The target was a bacterial EthD domain-containing protein. Its site was mostly helical, made of an early helix with the loop that follows it and a later helical stretch interrupted by a short loop. All structures and outcomes here were computed, and no binding was measured.

Target sequence: MIKRVSFLRRKEGMDREAFLAHWTGPHAAIVRQLPGLRGLRFGRVQSWTPEEAAWDGVGEVWFDSIEAAHEAFATEPYLAMLIADRKLFIGEAQSCFVEEQTVVPPPDGR

Starting antibody Fv: VH: EVQLVESGGGLVQPGGSLRLSCAASGFTIGLYNIHWVRQAPGKGLEWVAATIINGGYTTYADSVKGRFTISADTSKNTAYLQMNSLRAEDTAVYYCARTEPRYENSFPYWGQGTLVTVSS VL: DIQMTQSPSSLSASVGDRVTITCRASQSIYRYLAWYQQKPGKAPKLLIYSASTLQSGVPSRFSGSRSGTDFTLTISSLQPEDFATYYCQQGYSLPTFGQGTKVEIK

The predicted pose of the binder on its target:
Amino acid sequence: MIKRVSFLRRKEGMDREAFLAHWTGPHAAIVRQLPGLRGLRFGRVQSWTPEEAAWDGVGEVWFDSIEAAHEAFATEPYLAMLIADRKLFIGEAQSCFVEEQTVVPPPDGR
Amino acid sequence: EVQLVESGGGLVQPGGSLRLSCAASGFTIGLYNIHWVRQAPGKGLEWVAATIINGGYTTYADSVKGRFTISADTSKNTAYLQMNSLRAEDTAVYYCARTEPRYENSFPYWGQGTLVTVSS
Amino acid sequence: DIQMTQSPSSLSASVGDRVTITCRASQSIYRYLAWYQQKPGKAPKLLIYSASTLQSGVPSRFSGSRSGTDFTLTISSLQPEDFATYYCQQGYSLPTFGQGTKVEIK
């Protein structure tokens, strides 16, 4: 199991609430259908340290492997849909893959 | 239990129109990738269109682009296939089908199909 | 469009025979390959997804395999209820199906 973490910054001039609404609405509706997806979380950034480096959102998606994730994002219709949809609201994004080690389990349902 | 029920098929003249329905139960239709697949009598399966209603995106096969349109009524948990400028080669049983991530773009759920006959 | 070339178009076999149906993709589709069974007047039934994963409730005599762009559905011991038409389908790009293989039992 691998997790892809994405850091998102909204388009220049875009209202933050409009960004969050689109990201957690229509964009999430596409992402949640990706083949082989094992989990999906969207985190609305509440604070950042240092504050001047803040991102607007942190997305988390789980797949069986990095290869499975790359293949999933390359499948149609999702590749075309996501290329088009990202242009509507994303100004900047960075991502990485992490292998998680649970040290203390999160609360039930989180 | 996941179920899909197609309706609205019938006999129509060439150049005519018909609207098919795909009624879903056991899941929220707007959250899933919904496909239309057709089968001409005695022939194989042909993909027609797909939508993620809540994502606002729809894709069509080249053979139906400009003639067929997907719409939905989420309050009725139903997708529609509006078929215009119908041709004889559109004669088929039309299925709606659903996929989800674990099935990796395969179709575990199908409706029973509805027959569309385009004939003079 | 990704073309799926399915063979044979039809076959005739006896109960207990091993039956093999093949599909070739016109380009790489990784594991995004499904097999369906269809009986007259019925919707297709998913047998195999992700090239080799057996769908819940499908008998273990059905299996799928992949070698590059070549995919195989195998029925290890044909049963009378396996009389049907079989289709492959790729899900890497916009879906396309093989033309079908009619399996007749004598």

Numbering is sequential along each chain. Binder residues are marked heavy or light, and all others belong to the target. Each variant was made from the parent sequence, the best design up to that point.

The combination of heavy Leu31Asp, heavy Gly55Ala and light Tyr30Ser, placed in the starting design, seemed favorable to predicted binding. Heavy Asp31 lay against the oppositely charged Arg32, and the new methyl of heavy Ala55 reached Ala29 and Ile30, which glycine had only grazed. Light Ser30 replaced ring packing against Glu71 with a hydrogen bond. Their contributions could not be separated, and all three were carried forward.

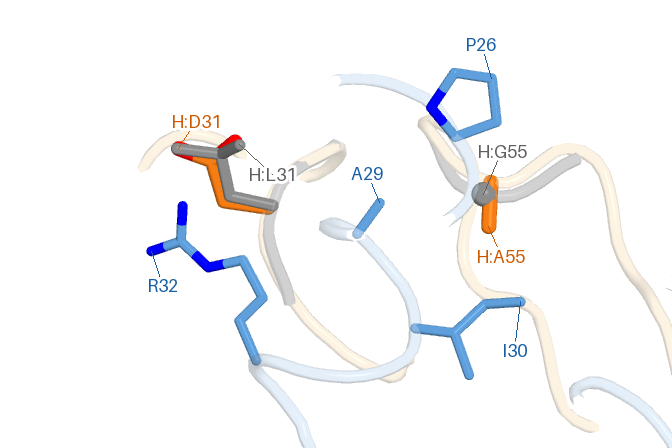
Heavy Gly55Ala and Leu31Asp near target Ala29, Ile30 and Arg32, with old side chains gray, new ones orange and target residues blue. Each close-up shows one of several predicted models, with close polar atoms joined by dashes; the text counts only contacts that most of the models share.

With heavy Tyr32Met, heavy Asn105Arg and light Leu94Asp, predicted affinity fell far below that of the parent sequence. Heavy Arg105 reached the Glu76 backbone but gave up asparagine's Pro35 contact and hydrogen bond to Tyr78. Light Asp94 lost leucine's packing against Glu76 and Pro77, perhaps repelled by the glutamate.

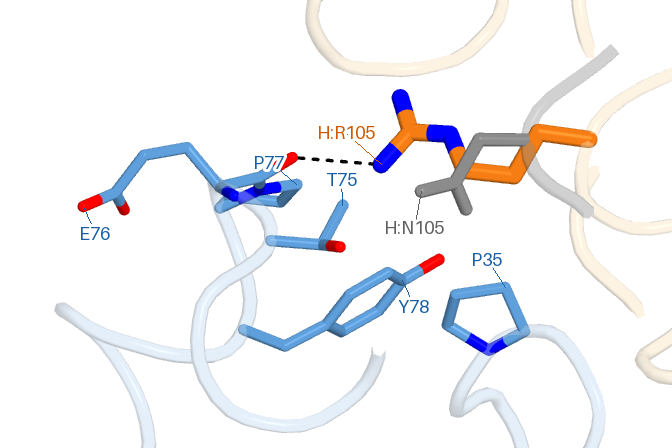
Heavy Asn105Arg among target Pro35, Glu76 and Tyr78.

Relative to the parent sequence, heavy Pro101Ile with light Tyr92Gly greatly weakened the modelled association. No reliable pose emerged. Both original residues had made backbone-to-backbone hydrogen bonds, heavy Pro101 with Gly36 and light Tyr92 with Glu76. Removing a rigid proline and adding a flexible glycine may have loosened the loops presenting those bonds.

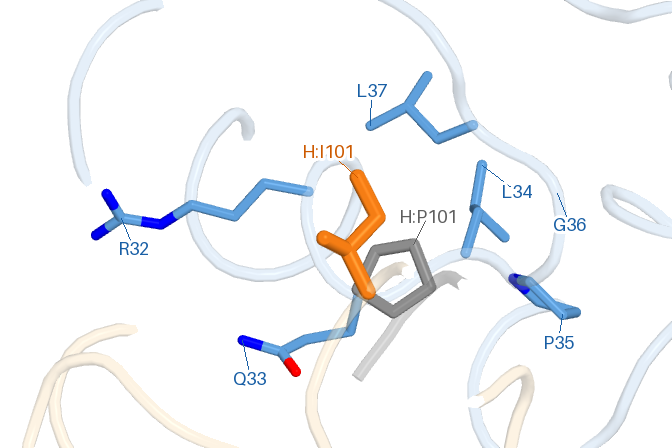
Heavy Pro101Ile beside target Gln33, Leu34, Gly36 and Leu37.

Two tyrosine replacements, heavy Tyr57Gln and light Tyr32His, weakened predicted binding. Heavy Gln57 kept Met81 but lost the Ile30 contact and the hydrogen bonds to Asp85. Light His32 hydrogen-bonded to Glu71, whereas tyrosine had covered Pro35, Glu71 and Thr75 and bonded to the Ala72 backbone. The reduced coverage was a plausible cause.

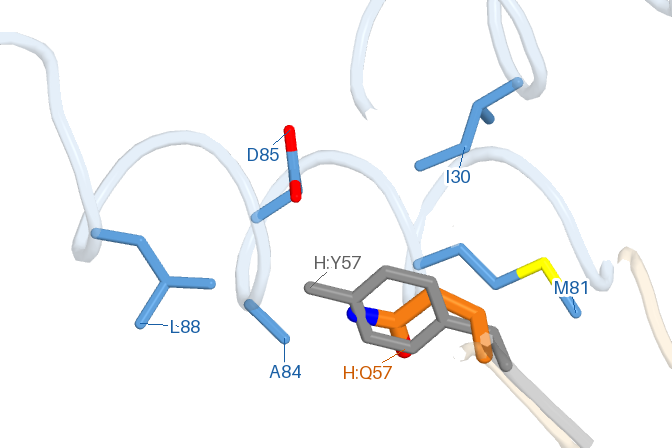
Heavy Tyr57Gln near target Ile30, Met81 and Asp85.

As long as it carried heavy Asn54Leu and light Leu94Thr, the binder was expected to underperform the parent sequence. Heavy position 54 stayed at the fringe of Pro26 and Ala29, while the shorter light Thr94 lost Pro77 and scarcely reached Glu76.

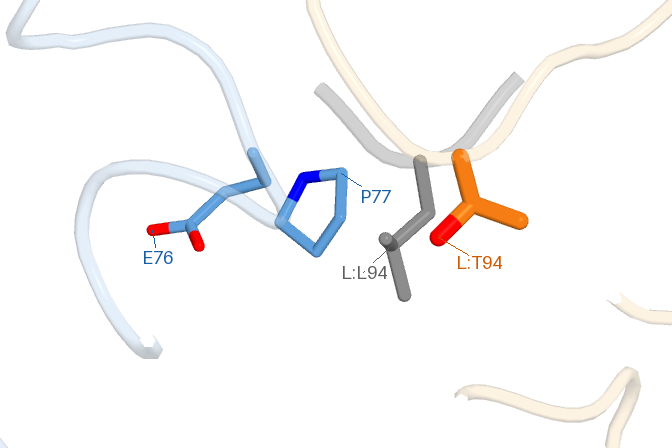
Light Leu94Thr beside target Glu76 and Pro77.

Heavy Asn33Pro, light Tyr32Leu and light Ser93Tyr together appeared highly unfavorable to computed binding. The complex was too uncertain for new contacts to be read. Heavy Asn33 had hydrogen-bonded to Gln33 through its backbone, an arrangement that proline, lacking an amide hydrogen, could have disrupted.

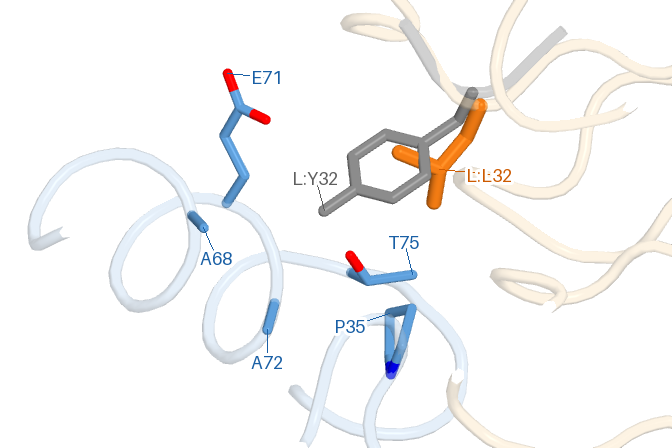
Light Tyr32Leu near target Pro35, Glu71 and Thr75.

For the variant with heavy Asn33Asp, heavy Ala55Leu and light Arg31Lys, predicted affinity decreased sharply. Again the binder could not be placed with confidence. A new charge beside Gln33 and Tyr78, or a disturbed salt bridge from light position 31 to Glu71, remained only possibilities.

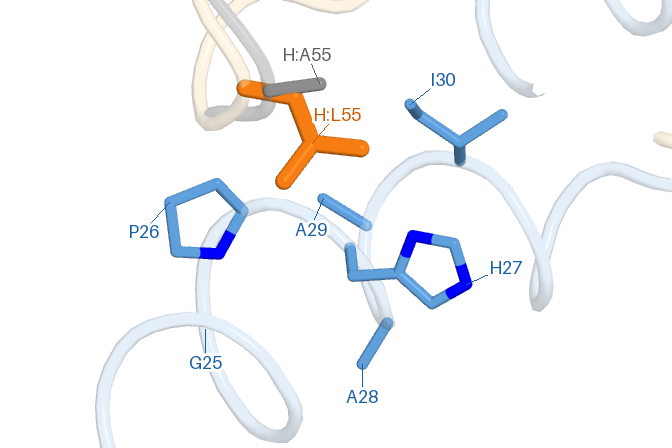
Heavy Ala55Leu, laid onto the parent pose, near target Pro26, Ala29 and Ile30.

Compared with the parent sequence, light Arg31Phe, Tyr32Asp and Gly91Arg severely weakened the predicted association and left no trustworthy pose. The set removed the positive partner of Glu71 and put an acid where a ring had rested against that glutamate, probably a poor electrostatic match.

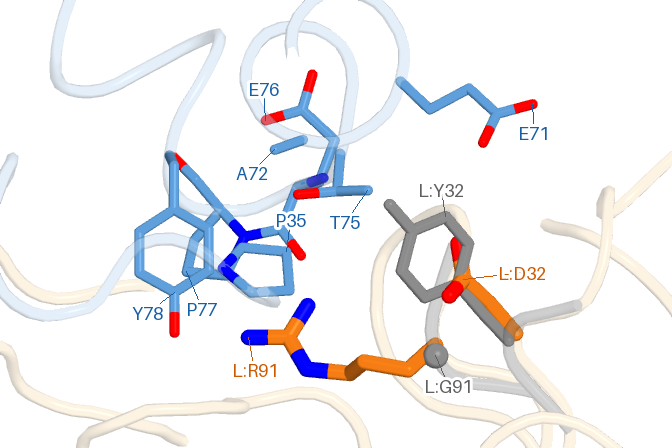
Light Tyr32Asp and Gly91Arg, laid onto the parent pose, near target Glu71, Thr75 and Glu76.

A pair in CDR-H2, heavy Tyr57Leu and Thr59Glu, reduced modelled binding by a wide margin. Heavy Leu57 retained Ile30 and Met81 but could not hydrogen-bond to Asp85. Heavy Glu59 pressed against Pro77, which threonine had hardly reached, bringing a negative charge toward an already acidic part of the target.

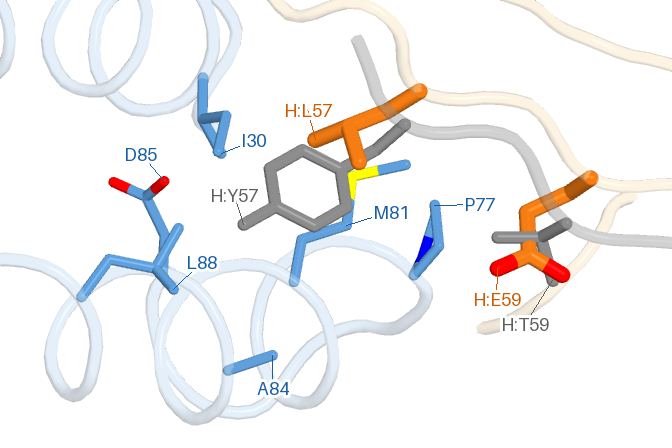
Heavy Tyr57Leu and Thr59Glu near target Pro77, Met81 and Asp85.

With heavy Tyr57Phe and light Arg31Tyr included, the binder was predicted to fall far short of the parent sequence. Heavy Phe57, lacking the hydroxyl, held only Met81, and light Tyr31 had no lasting contact to replace the Glu71 salt bridge. Asp85 and Glu71 thus each lost a polar partner.

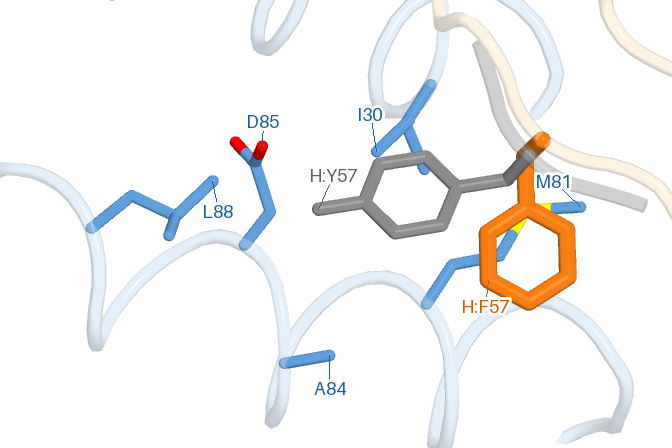
Heavy Tyr57Phe beside target Ile30, Met81 and Asp85.

Heavy Tyr57Arg and light Tyr92Phe, placed in the parent sequence, seemed to favor predicted binding. Heavy Arg57 let go of Ile30 but lay along Met81 and Ala84 and formed a salt bridge with Asp85, a natural fit for a long chain with a positive tip. Light Phe92 kept the Thr75 contact and Glu76 backbone bond and added Ala74. This variant became the parent sequence.

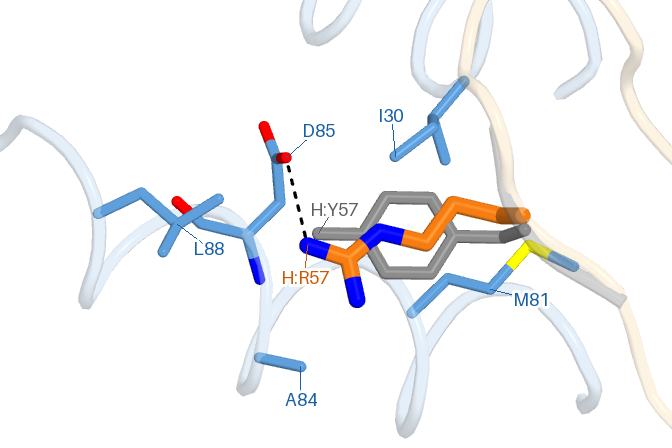
Heavy Tyr57Arg near target Met81, Ala84 and Asp85.

In the variant with heavy Asn105Glu and light Gly91Ala, computed affinity dropped steeply. The binder adopted a different pose, in which heavy Glu105 paired with Lys87 and the old contacts with Pro35 and Tyr78 were gone. A new salt bridge apparently did not make up for leaving the original arrangement.

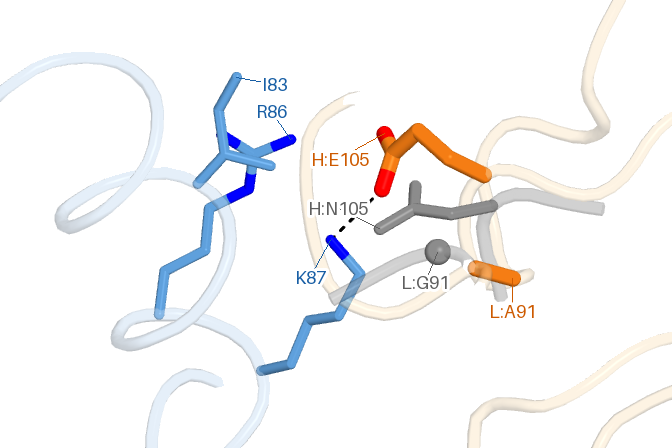
Heavy Asn105Glu and light Gly91Ala, with the parent laid onto the variant's pose, near target Ile83, Arg86 and Lys87.

Relative to the parent sequence, the reversions heavy Ala55Gly and light Phe92Tyr left the predicted association about the same. Heavy Gly55 loosened from Ile30, which heavy Arg57 picked up, and light Tyr92 lost Ala74. This suggested, without isolating it, that heavy Arg57 had mattered more than light Phe92 in the earlier gain. The reversions were not kept.

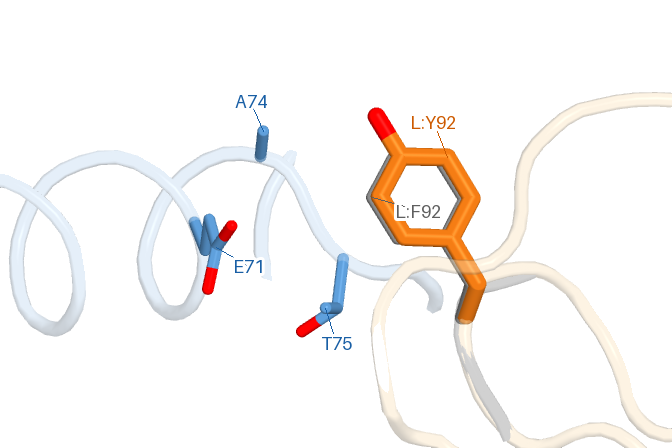
Light Phe92Tyr beside target Glu71, Ala74 and Thr75.

Two polar-to-hydrophobic substitutions, heavy Asn33Leu and light Ser93Leu, strengthened predicted binding. Heavy Leu33 preserved the backbone bond to Gln33 and traded the Tyr78 hydrogen bond for packing against the rings of Pro77 and Tyr78, a surface suited to leucine. Light Leu93 rested on Glu76, which serine had only brushed. Both entered the parent sequence.

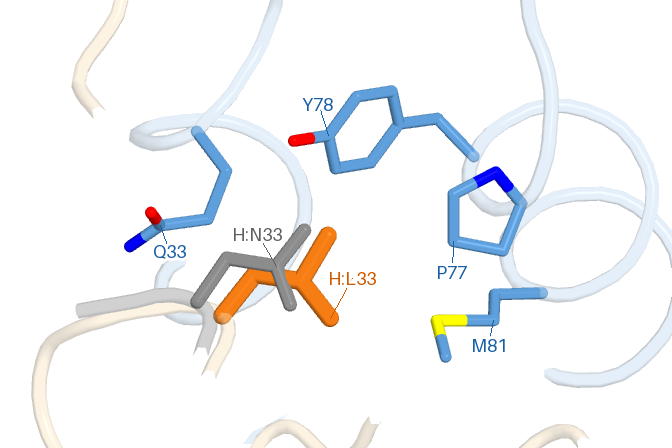
Heavy Asn33Leu among target Gln33, Pro77 and Tyr78.

Carrying heavy Leu33Ile and Arg57Leu, the binder was expected to track the parent sequence closely. Heavy Ile33 kept leucine's contacts and added packing against Gln33. Heavy Leu57 gave up Ala84 and Asp85 but covered Ile30 and Met81, so the salt bridge looked dispensable in this setting. The earlier loss with heavy Leu57 may therefore have reflected heavy Glu59 or the different background. The parent sequence was retained.

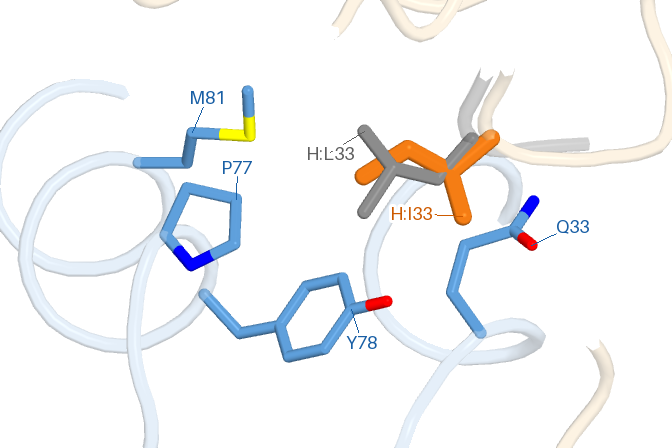
Heavy Leu33Ile among target Gln33, Pro77 and Tyr78.

With heavy Asn105Tyr and light Ser30Ile, modelled affinity decreased greatly. Heavy Tyr105 kept Pro35 and added Tyr78 packing and a hydrogen bond to Thr75. Light Ile30 touched Glu71 without serine's hydrogen bond, and light Tyr32 lost its Glu71 contact. These mixed changes did not explain so large a drop.

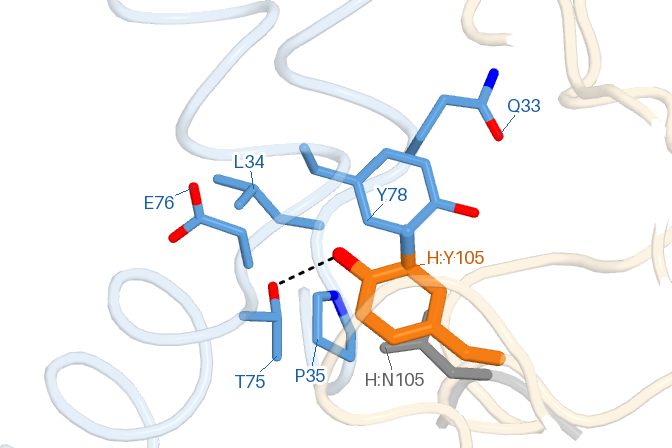
Heavy Asn105Tyr near target Pro35, Thr75 and Tyr78.

Against the parent sequence, heavy Pro101Ser with light Phe92Glu made the computed association far weaker. The pose shifted, and neither new residue held a stable contact. The backbone bonds to Gly36 and Glu76 disappeared along with the surrounding packing, suggesting that they depended on suitable side chains.

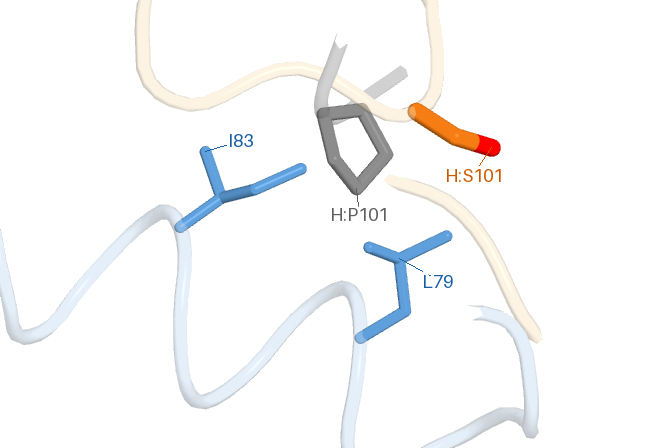
Heavy Pro101Ser, with the parent laid onto the variant's pose, near target Leu79 and Ile83.

A set spanning three loops, heavy Ala55Ile, light Tyr32Leu and light Phe92Asn, weakened predicted binding. Heavy Ile55 extended from Ile30 to Pro26 and Ala29, but light Leu32 lost nearly all of tyrosine's contacts, and light Asn92 kept only the Glu76 backbone bond. The lost aromatic packing around Thr75 probably outweighed the gain.

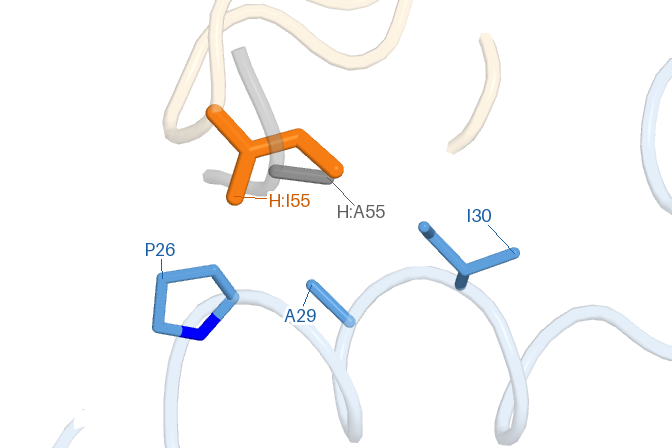
Heavy Ala55Ile beside target Pro26, Ala29 and Ile30.

The best design carried heavy Leu31Asp, Asn33Leu, Gly55Ala and Tyr57Arg, with light Tyr30Ser, Tyr92Phe and Ser93Leu. It was predicted to bind far better than the start, through a confidently modelled interface.

Final sequence: VH: EVQLVESGGGLVQPGGSLRLSCAASGFTIGDYLIHWVRQAPGKGLEWVAATIINAGRTTYADSVKGRFTISADTSKNTAYLQMNSLRAEDTAVYYCARTEPRYENSFPYWGQGTLVTVSS VL: DIQMTQSPSSLSASVGDRVTITCRASQSISRYLAWYQQKPGKAPKLLIYSASTLQSGVPSRFSGSRSGTDFTLTISSLQPEDFATYYCQQGFLLPTFGQGTKVEIK

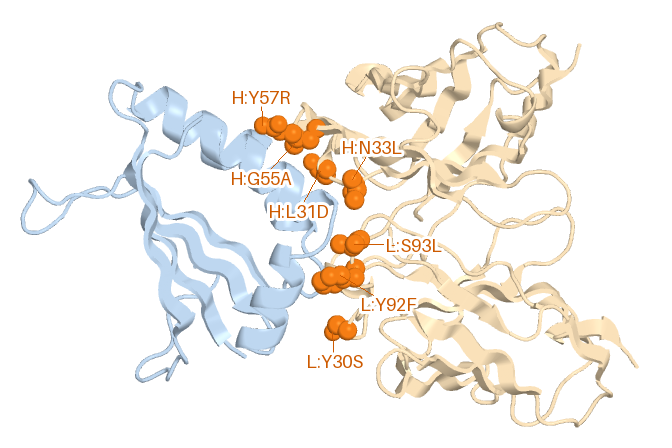
The final complex, with the target pale blue, the binder pale orange and side chains that differ from the start as orange spheres.

Overall, the predictions favored a binder anchored by backbone hydrogen bonds from heavy position 33 to Gln33, heavy Pro101 to Gly36 and light position 92 to Glu76. Around these they favored nonpolar packing: leucine or isoleucine at heavy 33, phenylalanine or tyrosine at light 92, tyrosine at light 32 and leucines at light 93 and 94. Target charges were met by heavy Asp31 at Arg32, light Arg31 and Ser30 at Glu71, and heavy Arg57 at Asp85, although heavy Leu57 served about as well alongside heavy Ile33.

The predictions disfavored variants that replaced heavy Pro101 or Asn105, replaced light Arg31, Tyr32 or Leu94, removed the ring at light 92, or added acids facing the stretch from Glu71 to Tyr78. Because substitutions always came in groups, each single-position preference remained an inference.